A binder for this site had to cope with mixed chemistry: exposed loops offering nonpolar side chains and backbone atoms, right beside a cluster of charges. The target was CDP-6-deoxy-L-threo-D-glycero-4-hexulose-3-dehydrase reductase from Hyphomicrobiales, possibly just one domain of it, and the binder was a 73-residue helical miniprotein. Nothing here was measured; every structure and every effect on binding was computed.

The target sequence: MTMTDESMSRETMDAPAMATVRFEPDGVEVVMEPDETILEAGLRAGIAIPCSCCEGMCGTCRMQKLSGEVDMQQNGALFDDEVEAGEILACCSRPLGAVVVRLP

The starting binder: SNEDREELIRLFIEAMKLIKEFERNVEEEDREILEELKEDARIVRDWLEEEDIDIEEAIEFARELIRIVKALQ

A model of the two together, with the target as the first chain:
């Protein structure tokens, strides 16, 4: 019987980090393509996300992040306390790992 | 109409910009006013997320919000 060494897991750190988004309540999970936003991933998966400006200015793609972290390049549609409370803009948010969001 | 919805978007963007500018310089005595302004901006944003709204009422509300914030600066 062999035991897996934790140091060996760390030695594979050159493996591509896999970013994913899961859309609740549907449970649809998508593996992110490079530079893809949550909006774009949803579109590939057939998920309708509202988007008027699609540039982070109007807030129509706003949704709640339930877990995980995103890189969000918003253009003023959310207040800082809303961001701290987990609100994101799907049109300009990119997961940094495994992310779960709630559809509106 | 599509033109009216585009106008409401423009007004929301302007309102958010003005409120964020006000927030940067807000003093403790004005924090209650700031929170009211932020709530009003959220109302406009909620209207943008809905289909069957009184768009002329929404536009007038957003314009009044902008007037109020400008008067505070």

At the start, the binder's first helix lay against the target's loops, with F12, I13, M16, I19 and K20 covering a stretch from M57 and C58 to F79. Its second helix flanked the target's F79 and presented charged side chains to R62, D81 and E82. A script chose the replacements, and each variant was built on the running best and compared with it.

Once I to M at position 9, E to R at position 29 and D to G at position 46 were introduced, the predicted interaction strengthened. In the first helix, I9 had only grazed the target's S52 and C58, whereas the longer M9 settled against C53 and C58. Position 29, in a loop, made no lasting contact either way, and G46 gave up a second-helix salt bridge to the target's R62. Better packing is a plausible explanation, but no replacement was tested alone. All three were carried forward.

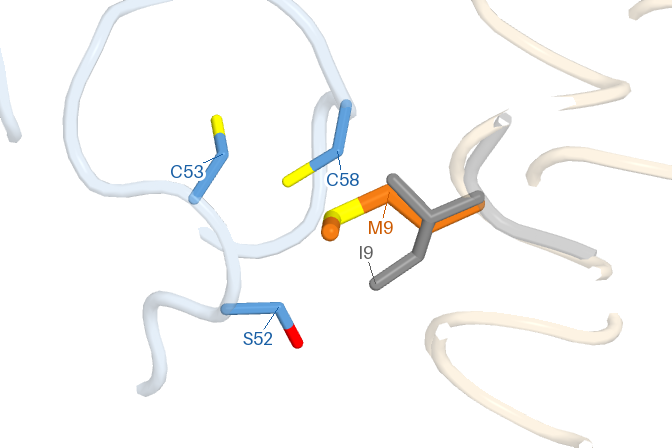
I to M at position 9 near the target's S52, C53 and C58, with the old side chain gray, the new one orange and target residues blue. Only one of the repeated predictions is pictured each time, with dashes for its possible hydrogen bonds; the description keeps to bonds found in a majority of the models.

When we introduced I to L at position 19, R to Q at position 42 and R to M at position 45, we saw far looser predicted binding, with no reliable placement of the binder. I19 had rested on the target's F79. Both second-helix arginines had paired with E82, and R45 also hydrogen-bonded to the backbone of A77. Losing their charges probably hurt, though the blame could not be divided.

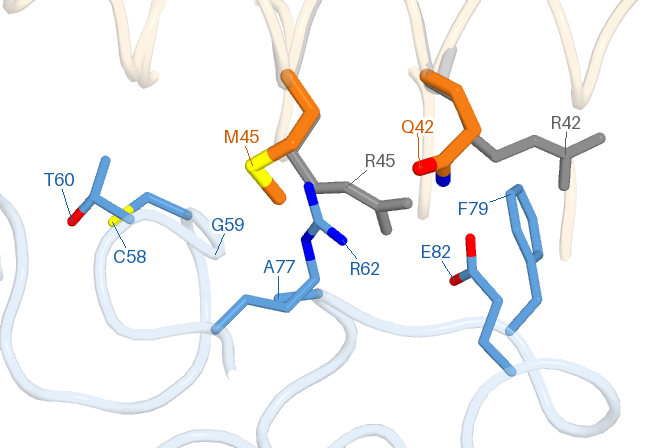
R to M at position 45 and R to Q at position 42, overlaid on the earlier pose, near target residues including R62, A77, F79 and E82.

A to M at position 41 on the binder sent predicted binding far below the running best. Both side chains touched the target's F79 from the second helix, but the binder's K20 lost its hydrogen bond to the G76 backbone. Methionine may have been too bulky for a space that alanine already filled.

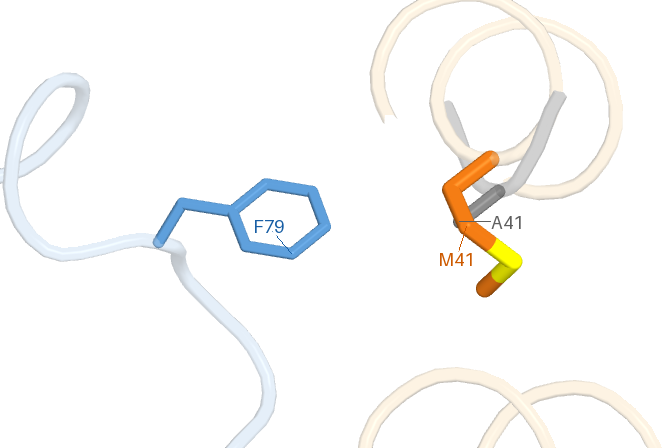
A to M at position 41 beside the target's F79.

With M to E at position 16 applied, binding was predicted to go down sharply. M16 had nestled against the target's A77, L78 and F79. Glutamate made hydrogen bonds to the A77 and L78 backbone but no longer packed against L78, and the binder's E23 ended up near the target's like-charged D80. The new bonds probably could not repay the cost of burying a charge.

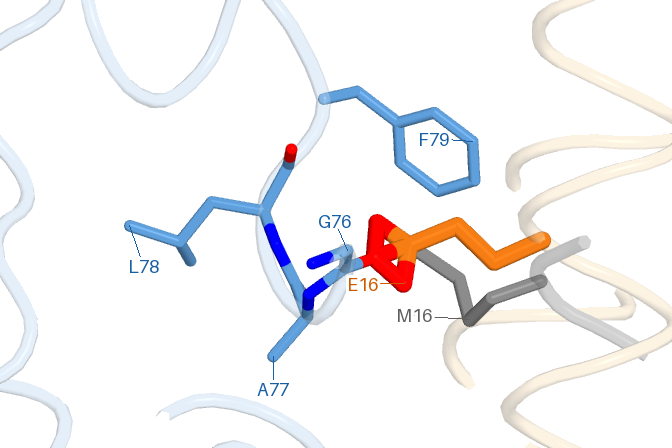
M to E at position 16 among the target's G76, A77, L78 and F79.

Once R to E at position 42 was introduced, the modelled interaction weakened greatly. A salt bridge with the target's E82 became a meeting of negative charges, suggesting that attraction had turned into repulsion.

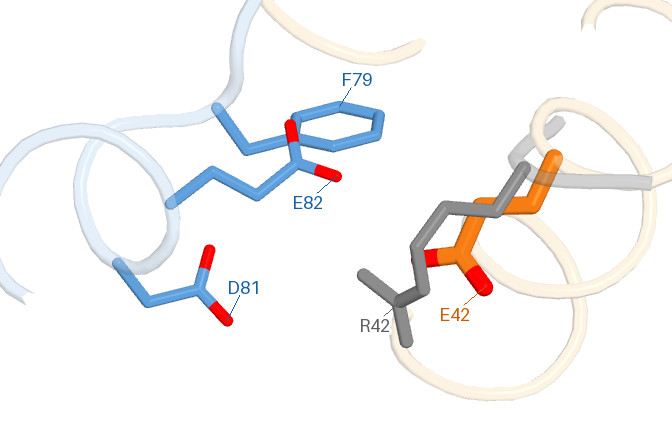
R to E at position 42 near the target's F79, D81 and E82.

Introducing M to I at position 16, K to T at position 20 and R to D at position 45 gave much looser predicted binding and no dependable pose. The original residues had all held the target's G76 to F79 loop, through packing or backbone hydrogen bonds. Shorter side chains may have fallen short of it, and aspartate was a poor match for E82, but the effects were inseparable.

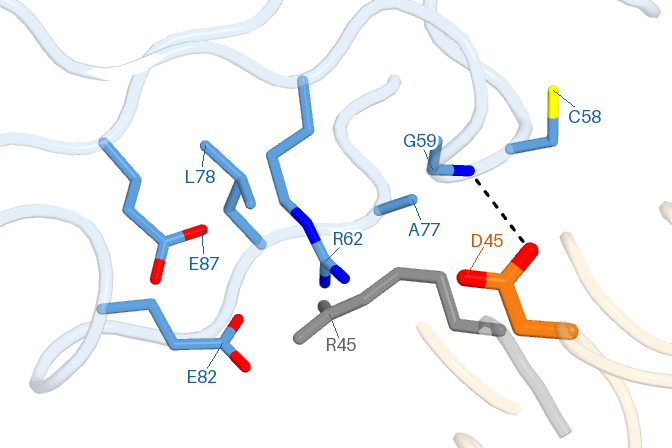
R to D at position 45, with target residues including R62, A77, E82 and E87.

L to H at position 48 left predicted binding below the running best. This second-helix leucine had only brushed the target's C58 and T60. Histidine packed against C58, while the binder's K20 lost its bond to G76. A rigid, polar ring may have suited this spot less well, though the contacts did not settle the cause.

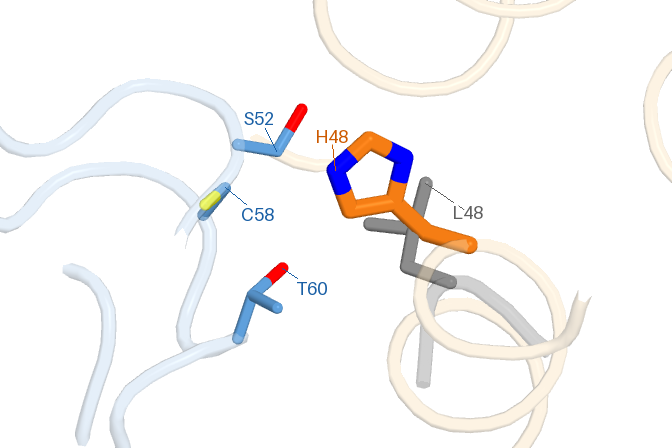
L to H at position 48 near the target's S52, C58 and T60.

When R to Y at position 45 was applied, predicted binding fell steeply, and no convincing pose remained. R45 had lain against the target's G59 and R62, bonded to the A77 backbone and paired with E82. Tyrosine lacks arginine's charge and flexibility, and this lone replacement suggested that those contacts were well worth the proximity to a positive R62.

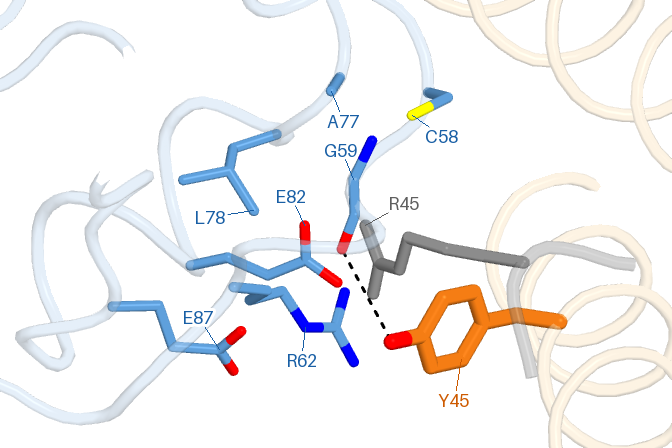
R to Y at position 45, with target residues including G59, R62, A77 and E82.

Once K to D at position 20 was introduced, the computed interaction weakened. Lysine had lain along the target's G76 and F79 and donated hydrogen bonds to the backbone of G76 and L78. Aspartate, short and unable to donate such bonds, kept no stable contact. New packing between the binder's R42 and F79 apparently did not compensate.

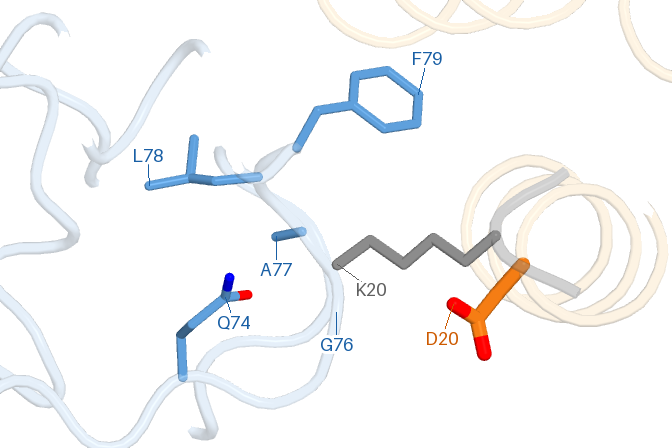
K to D at position 20 beside the target's Q74 and G76 to F79.

When we introduced M to Q at position 16, we saw looser predicted binding. Glutamine bonded to the target's G76 and A77 backbone and still touched F79, but gave up packing on A77 and L78. It cost less than glutamate had, consistent with a position that preferred a nonpolar side chain and especially disliked negative charge.

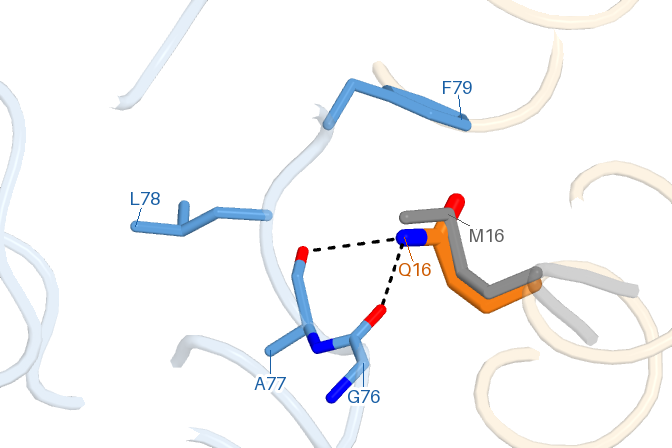
M to Q at position 16 among the target's G76, A77, L78 and F79.

E to R at position 6, W to M at position 47 and E to R at position 57 left predicted binding about level with the running best. These binder positions, one in each helix, had no sustained target contact before or after. The binder's E49 gained packing on the target's T60 without evident benefit, and the replacements were not kept.

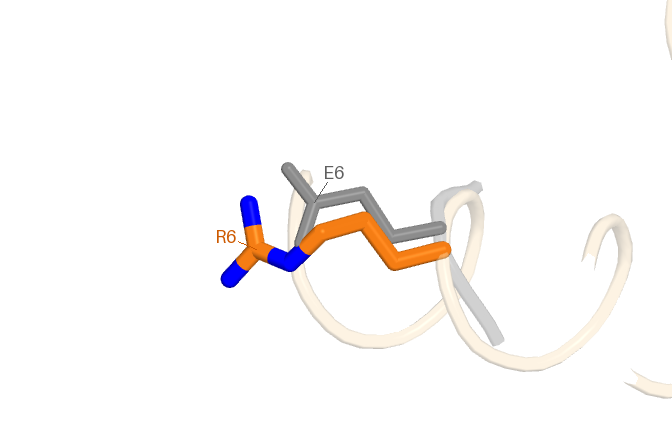
E to R at position 6, with no target residue near enough to draw.

With R to Y at position 42 applied, binding was expected to go down. Tyrosine packed against the target's F79 and E82 but could not form arginine's salt bridge. The loss was smaller than with glutamate, suggesting that a positive charge suited this position best and a negative one least.

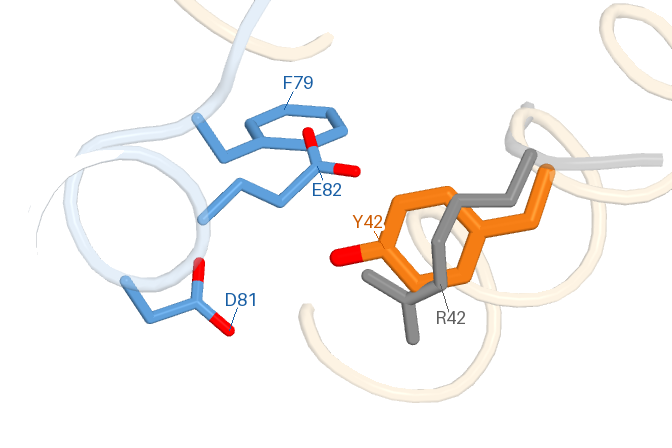
R to Y at position 42 near the target's F79, D81 and E82.

Once F to V at position 12 was introduced, the predicted interaction persisted essentially unaltered. Phenylalanine had covered the target's C58 and A77, while valine scarcely reached C58. New packing from the binder's I13 on C58, and from L48 and E49 on T60, may have made up the difference. K20 lost its G76 bond here too, so that loss alone was unlikely to explain the earlier declines. F12 stayed.

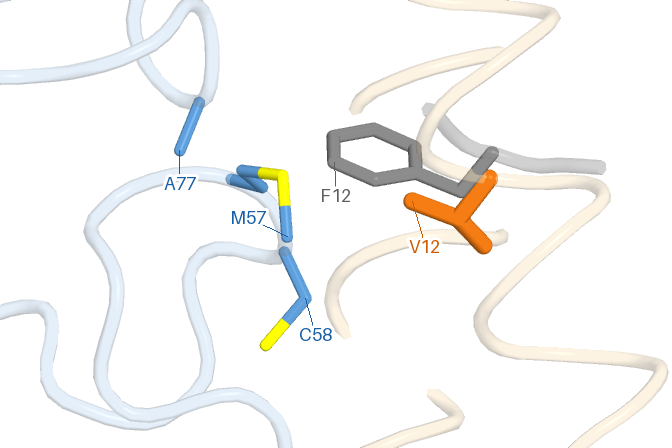
F to V at position 12 near the target's M57, C58 and A77.

Introducing E to V at position 49 gave tighter predicted binding. Glutamate had formed a salt bridge with the target's R62 from the second helix. Valine instead packed against T60, and the neighboring L48 settled onto C58 and T60. An exposed salt bridge competes with water and can be worth little, so closer nonpolar packing probably outweighed it. This variant became the running best.

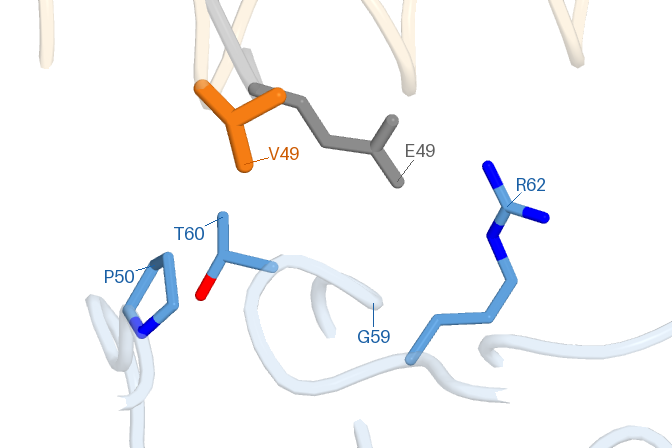
E to V at position 49 near the target's P50, G59, T60 and R62.

F to W at position 12, K to L at position 38 and R to Y at position 45 put predicted binding far below the running best, without a trustworthy pose. Tryptophan added bulk where F12 had met the target's C58 and A77, and leucine could not keep the second helix's salt bridge from K38 to D81. Tyrosine at 45 had already been very costly alone, so little could be concluded about the other two.

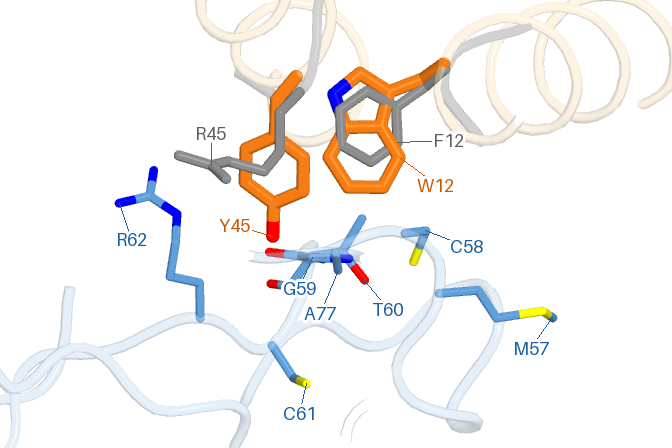
R to Y at position 45 and F to W at position 12, overlaid on the earlier pose, near the target's M57 to R62 and A77.

When K to M at position 17, E to P at position 27 and I to T at position 33 were applied, predicted binding stayed roughly flat. These positions, in the binder's first helix, a loop and its second helix, made no persistent target contact in either form, which probably explained the indifference. None was carried forward.

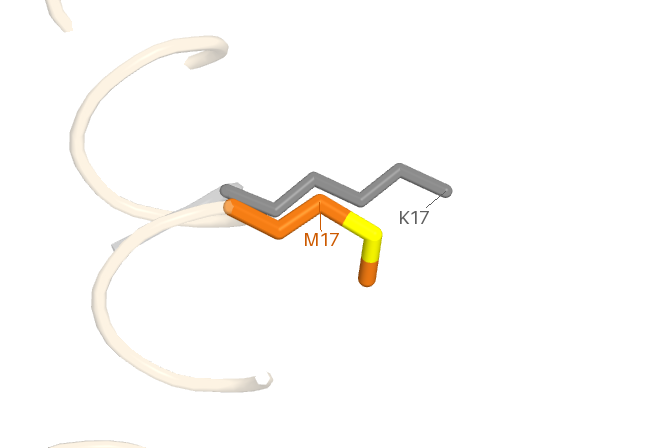
K to M at position 17, with no target residue close enough to show.

The best design overall carried M9, R29, G46 and V49. It was predicted to bind better than the start, with a confidently modelled interface.

Its sequence: SNEDREELMRLFIEAMKLIKEFERNVEERDREILEELKEDARIVRGWLVEEDIDIEEAIEFARELIRIVKALQ

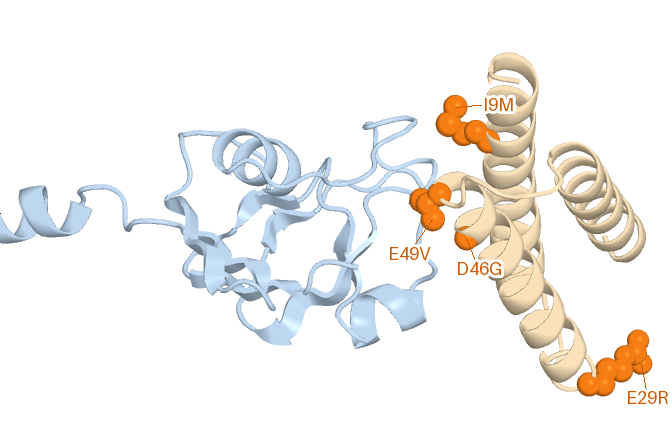
The final complex, with the target pale blue, the binder pale orange and side chains that differ from the start as orange spheres.

For this target, the predictions favored surrounding F79 with a nonpolar M16, a small A41, and the untested or never isolated I19 and K38, the latter also pairing with D81. They favored a long hydrogen-bond donor at binder position 20 for the loop backbone, and arginines at 42 and 45 facing the acidic D81 and E82, with R45 also reaching A77. Around the target's C58 and T60, they favored nonpolar packing from L48, V49 and possibly M9, while position 12 tolerated a smaller side chain and salt bridges to R62 appeared dispensable. The things to avoid were polar side chains at 16, bulk at 41, histidine at 48, negative charge at 20 or 42, and giving up either arginine.